# Fitting a helical minibinder to MntR

How does a small, highly charged protein grip a surface that mixes greasy side chains with serine hydroxyls and positive charges? It has to cover the nonpolar atoms without leaving buried polar groups unpaired. That is the problem posed by this site on MntR, a bacterial transcriptional regulator.

Target sequence: MTTPAAAPTPQRRRSAHDRTGVTESAEDYLERIYELIESKGYARVSDIAEALSLSRPSVSIMVQRLDKLGYLLYEKYRGLTLTPEGVRVAQAIRRRHAILTEFFELLGLPGEIVERDVEGVEHHVSQELLQRLESLVTHCRVNPEPLRAMLGQVSDAAPERGSAGSDA

Starting binder, 63 residues: PSAFERFLNEQFEAFQRSAELRARARARANGGEEDEEDEEEDERMYREFLRREEELIRAERAQ

Backbone model:
Amino acid sequence: MTTPAAAPTPQRRRSAHDRTGVTESAEDYLERIYELIESKGYARVSDIAEALSLSRPSVSIMVQRLDKLGYLLYEKYRGLTLTPEGVRVAQAIRRRHAILTEFFELLGLPGEIVERDVEGVEHHVSQELLQRLESLVTHCRVNPEPLRAMLGQVSDAAPERGSAGSDA
Amino acid sequence: PSAFERFLNEQFEAFQRSAELRARARARANGGEEDEEDEEEDERMYREFLRREEELIRAERAQ
Repeated sequence: MTTPAAAPTPQRRRSAHDRTGVTESAEDYLERIYELIESKGYARVSDIAEALSLSRPSVSIMVQRLDKLGYLLYEKYRGLTLTPEGVRVAQAIRRRHAILTEFFELLGLPGEIVERDVEGVEHHVSQELLQRLESLVTHCRVNPEPLRAMLGQVSDAAPERGSAGSDA
Repeated sequence: PSAFERFLNEQFEAFQRSAELRARARARANGGEEDEEDEEEDERMYREFLRREEELIRAERAQ
């Protein structure tokens, strides 16, 4: 009659319908499949289900969708392989995550906030924005002083103390 | 994504949820054992859903 309290998902669930990018579910699958293959040499539906805390039926239909879209090859009982396109997409997703992480770290945010905020936005970043962020991060890595100076202003002028001195 | 893409993803997520509910109901009835006939039925349903999705995409692109 009663179900036990569901285990929390490993990441904070912002509503899926608020996301504007490519489906977060598909990107999570490709990234995790890539990681499984990288670490274990193979990925099976059961491995993916465990890693994402999802049911096997949910994983099975997504894997078949990704097969039809050309990102992986699925054969029942043999595990999965990524196509060259699937590898390129998975690597792009990992690179996006890394660029966003470095950008937020450059802003001086604590690691816990960085992890949470990267996960919250990474699926909504367009390729055009990502390219510009990558360029920005690269330049700030070799020339950090202007950003550091700007961050000092943000720390000194905490906006939420709500002073009446709001002026352009 | 476009409104069309969001519609497709919502339909896919609903289908996944339905598949999960059927799997849970069967597990309760069968003591957790998988049934080859049930797996074949699931595969047929997955193919049909994906075929319809492809048709919708094709119709949208013909615009």

All structures and outcomes here are computed from models of the interface, not measured. Each mutant is made from, and compared with, the best design so far, called the parent sequence.

## 1. L8Y and E20F

Do L8Y and E20F together help or hurt?

Result: They hurt predicted binding badly. In the binder's first helix, L8 grazes the target's R65, and E20 hydrogen-bonds to its S55 and S58. The mutant has no reliable placement. Phenylalanine cannot make those bonds, but either replacement could be responsible.

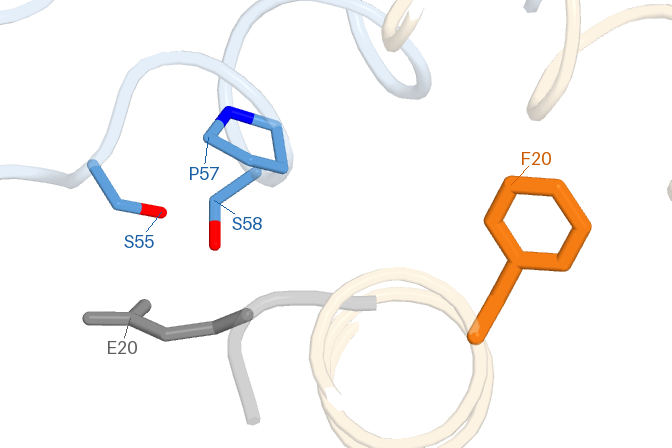
E20F overlaid on the parent's pose near target S55, P57 and S58, with the old side chain gray, the new one orange and target residues blue. In every panel, a dashed line is a polar contact in that particular model; a bond that most other predictions lack is treated as absent in the text.

## 2. E13D

Would E13D disrupt binding?

Result: Yes, predicted binding suffers. E13, in the first helix, has no lasting target contact, so contacts do not explain why the mutant's pose becomes uncertain. Aspartate's weaker preference for helices may contribute.

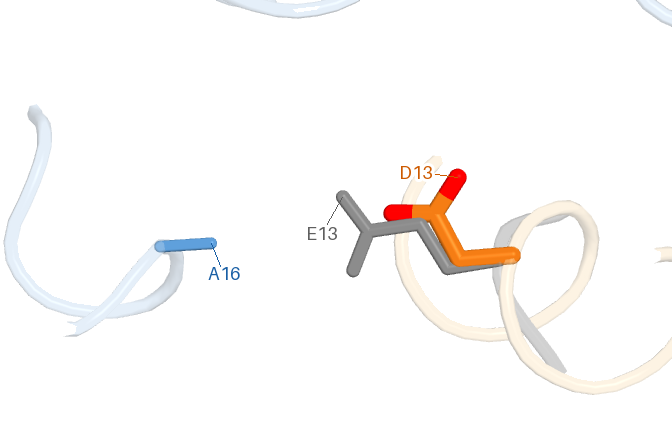
E13D overlaid on the parent's pose near target A16.

## 3. E54A

Does the E54A mutant bind less or more avidly than the parent sequence?

Result: Less avidly, by prediction. E54, in the second helix, forms a salt bridge with the target's K68. Alanine has no charge to offer, which may be why no dependable pose emerges.

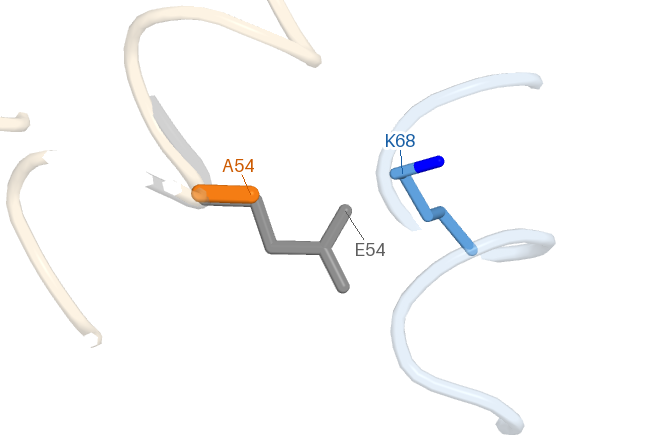
E54A overlaid on the parent's pose beside target K68.

## 4. D38A

Does D38A help or hurt?

Result: It helps predicted binding and joins the parent sequence. Neither side chain holds a target contact. Position 38 lies in an acidic stretch of the second helix, where alanine may ease repulsion and steady the fold.

The pose shifts. Binder Q16 gains a hydrogen bond to target Y29 and packing against M62, while binder E20 bonds to the backbone of target S55. Binder N9 and E43 lose hydrogen bonds to target R65 and Q64, respectively, and binder L50 leaves target I61.

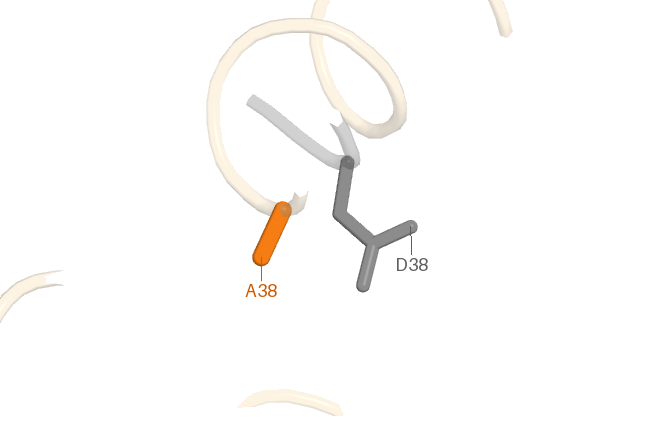
D38A, with no target residue near enough to show.

## 5. E20M

Would E20M disrupt binding?

Result: Yes, severely, the prediction says. E20 now rests against the target's L54, S55 and S58, hydrogen-bonding to both the side chain and backbone of S55. Methionine has the reach but no carboxylate, a likely reason the mutant finds no settled pose.

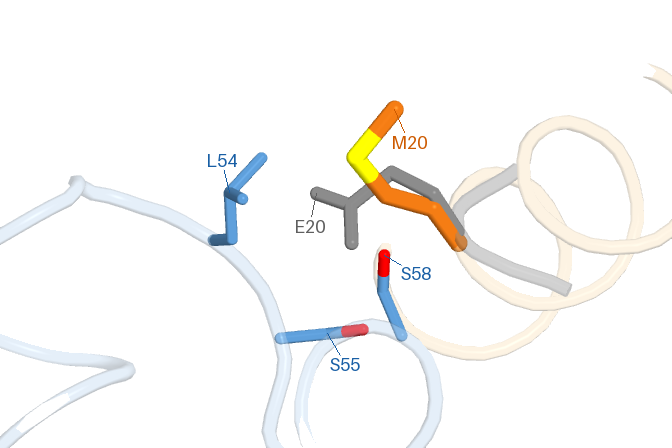
E20M overlaid on the parent's pose among target L54, S55 and S58.

## 6. F15L

Does the F15L mutant bind less or more avidly?

Result: Far less avidly, as modelled. Leucine, like phenylalanine, meets the target's I61. Binder L50 gains contact with target Q64 and R65, but binder Q16 and A23 lose target M62 and P57, respectively. The broad ring may be needed to seat the first helix.

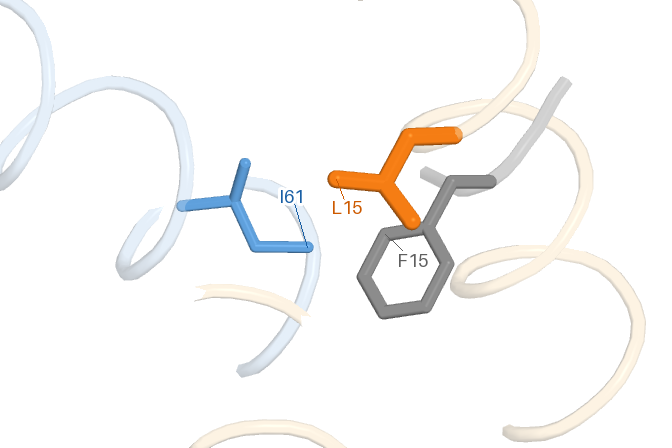
F15L beside target I61.

## 7. E13D and A19G

Do E13D and A19G together help or hurt?

Result: They hurt, with a large predicted loss. E13 has no steady partner and A19 only brushes the target's I61, yet the mutant cannot be placed reliably. Both replacements could loosen the first helix. E13D alone is unfavorable in the earlier parent, and glycine's share is not isolated.

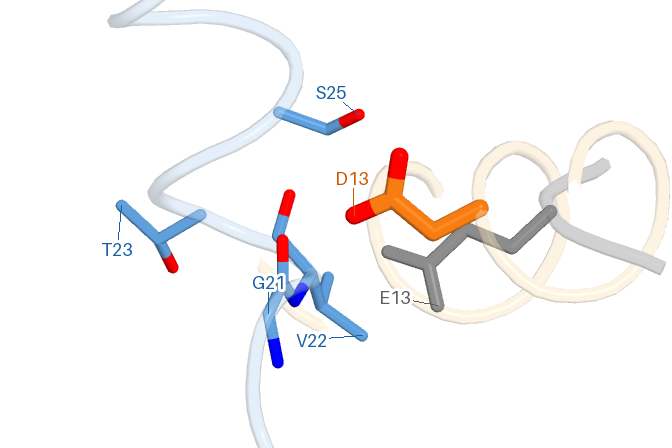
E13D near target G21, V22, T23 and S25.

## 8. Y46E

Would Y46E disrupt binding?

Result: Yes, predicted binding falls sharply. Y46, in the second helix, lies against the target's I61 and Q64. Glutamate swaps a broad ring for a charge, probably a poor cover for isoleucine, and no trustworthy pose results.

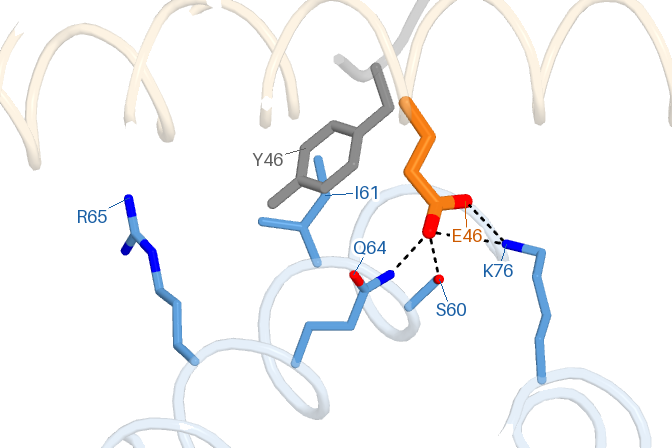
Y46E near target I61, Q64, R65 and K76.

## 9. E20N

Does the E20N mutant bind less or more avidly?

Result: Much less avidly, by prediction, and its pose is uncertain. Asparagine can hydrogen-bond, but it is shorter than glutamate and neutral. Taken with E20M, this suggests that the site around target S55 needs both glutamate's reach and its carboxylate.

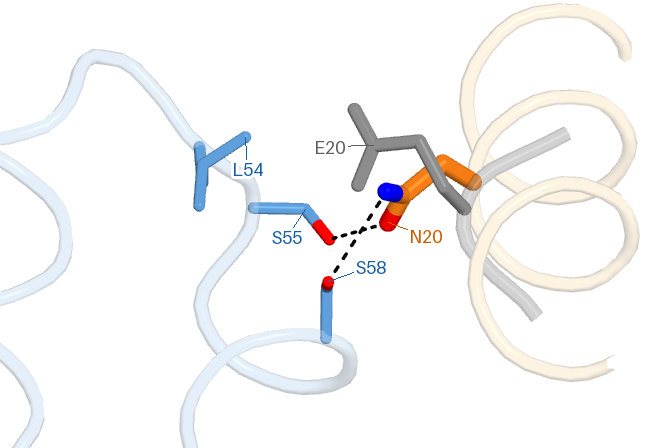
E20N overlaid on the parent's pose among target L54, S55 and S58.

## 10. P1M and E60H

Do P1M and E60H together help or hurt?

Result: They help in the model, and both are carried forward. At the binder's N-terminus, P1 touches the target's D18, whereas methionine finds no lasting partner. Position 60, late in the second helix, has none before or after. The pose shifts, but contacts do not explain the gain, and neither replacement can be credited alone.

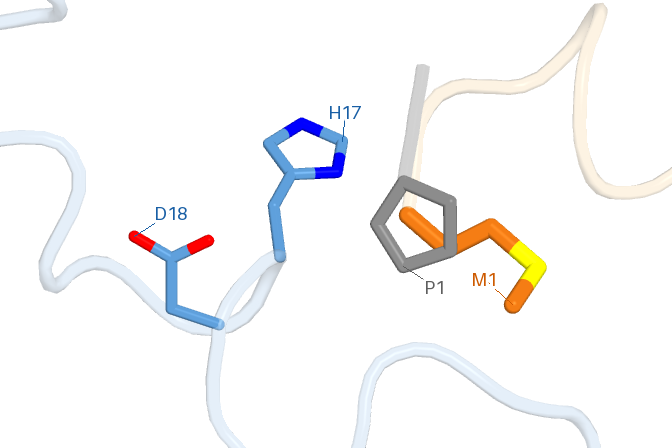
P1M near target H17 and D18.

## 11. A19I

Would A19I disrupt binding?

Result: No, it enhances predicted binding and enters the parent sequence. Where alanine merely grazes the target's I61, isoleucine nestles against both P57 and I61. The pose adjusts, and binder Q16 gives up its contact with I61. The larger side chain probably fills spare room over this nonpolar patch.

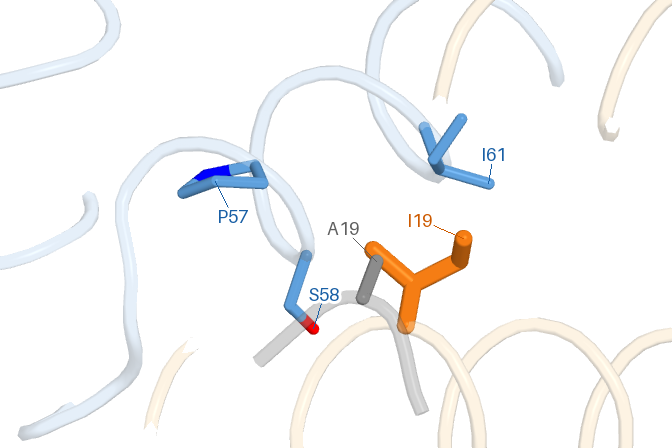
A19I beside target P57, S58 and I61.

## 12. E13W

Does the E13W mutant bind less or more avidly?

Result: Less avidly, according to the model. E13 only skims the target's T23, while tryptophan spreads over T23, E24, S25 and M62. The pose moves and binder N9 loses T23. Added contact is no benefit here; as with E13D, losing a helix-friendly, water-loving glutamate may matter.

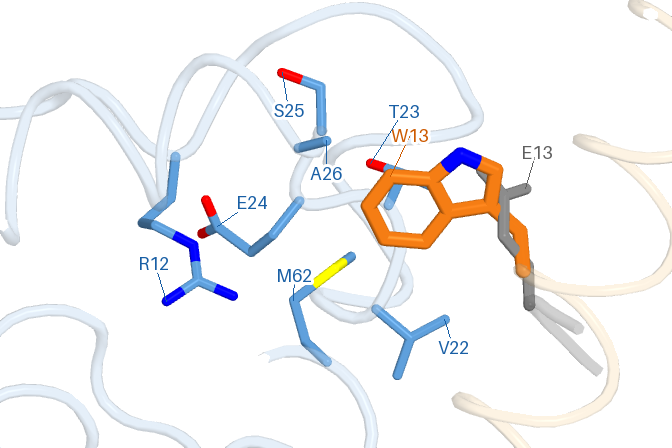
E13W near target T23, E24, S25 and M62.

## 13. Y46I

Does Y46I help or hurt?

Result: It hurts predicted binding. Isoleucine keeps the target's I61 but loses Q64. Binder N9 gains a hydrogen bond to target R65, and binder D42 meets target P57. Binder Q16 trades target M62 for I61, which binder I19 no longer touches. Nonpolar character alone seems unable to replace the ring.

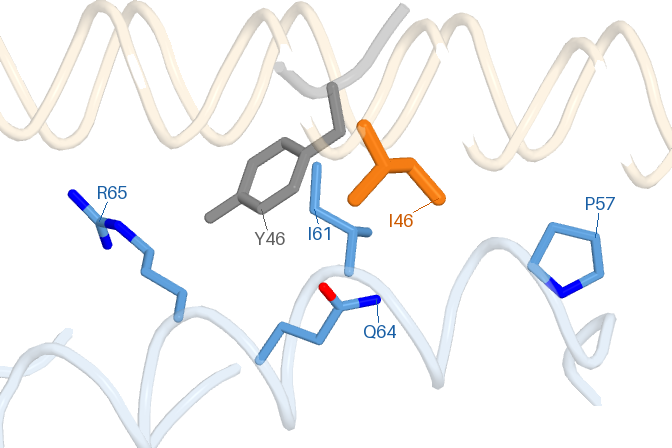
Y46I near target P57, I61, Q64 and R65.

## 14. Q16Y

Would Q16Y disrupt binding?

Result: No, predicted binding looks about the same, and the parent sequence stays. Q16 hydrogen-bonds to the target's Y29 and S58 and lies against S58 and M62. Tyrosine loses the S58 bonds but keeps the rest and adds packing on Y29. Binder M1 also reaches target G21, and binder E13 bonds to target T23. Gains and losses appear to cancel.

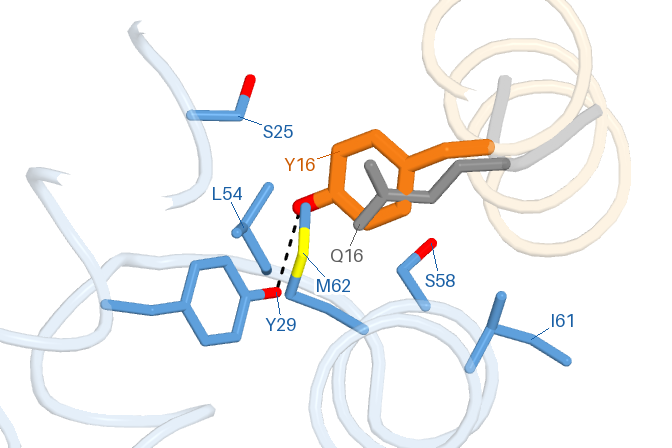
Q16Y among target Y29, S58 and M62.

## 15. Y46L

Does the Y46L mutant bind less or more avidly?

Result: Less avidly, in the prediction. Leucine touches the target's I61 and Q64 just as tyrosine does, so the identity of its partners does not explain the loss. All three replacements here suggest that tyrosine's size and flat shape matter.

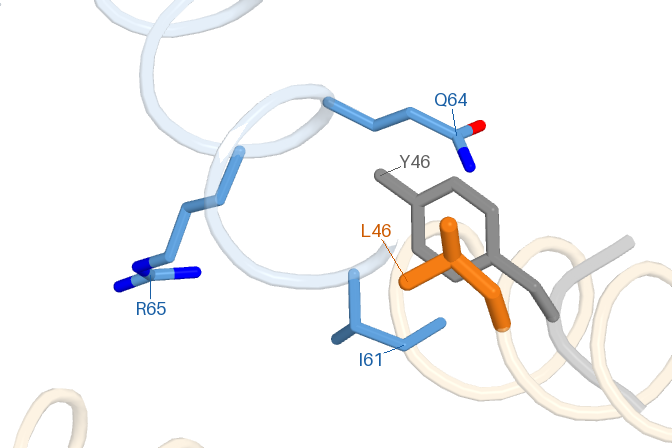
Y46L beside target I61, Q64 and R65.

## 16. E5T and E43L

Do E5T and E43L together help or hurt?

Result: They hurt computed binding. Position 5 has no steady target contact either way. E43, in the second helix, forms a salt bridge with the target's K76, while leucine only brushes Q64. The hydrogen bond from the Q16 side of the binder to target S58 is lost as E20 gains one, and binder A23 leaves target P57. The missing salt bridge is a plausible cause, though E5T may contribute.

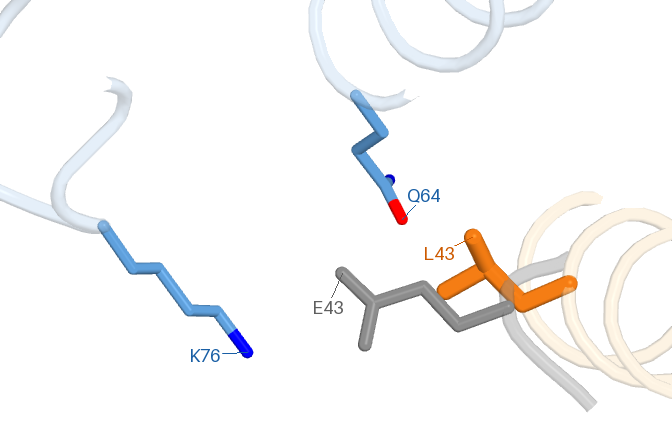
E43L near target Q64 and K76.

## What does MntR want from a binder?

The best design carries P1M, A19I, D38A and E60H. It is predicted to bind far better than the starting binder, with a confidently modelled interface.

Final sequence: MSAFERFLNEQFEAFQRSIELRARARARANGGEEDEEAEEEDERMYREFLRREEELIRAHRAQ

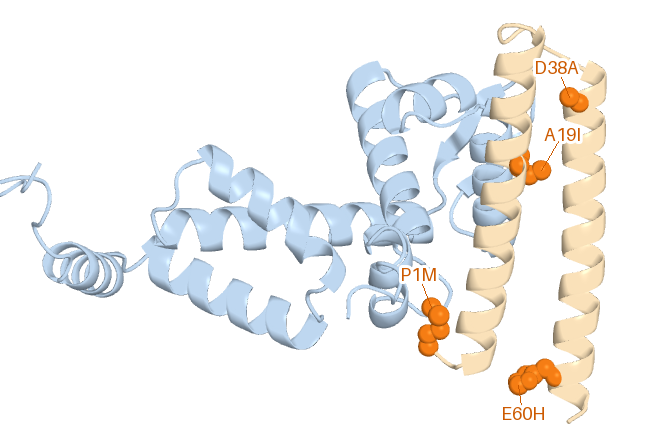
The final complex, with the target pale blue, the binder pale orange and side chains that differ from the start as orange spheres.

The predictions favor a nonpolar cover over the target's P57, I61 and M62: aromatic rings at binder positions 15 and 46, and isoleucine at 19. Binder F12 and A23 complete this cover, though neither is varied here.

Beside that patch, they favor glutamate at binder position 20 for target S55, and glutamine or tyrosine at 16 for target Y29. Acidic partners appear to suit the target's positive charges: binder E43 pairs with K76 and E53 with R65. Binder E54 also seems worth keeping, although its bridge to target K68 is not seen in the final model. Away from the interface, alanine is preferred to aspartate at binder position 38.

The predictions argue against shrinking or charging the aromatic positions, giving up the carboxylate at 20, or putting aspartate or tryptophan at 13.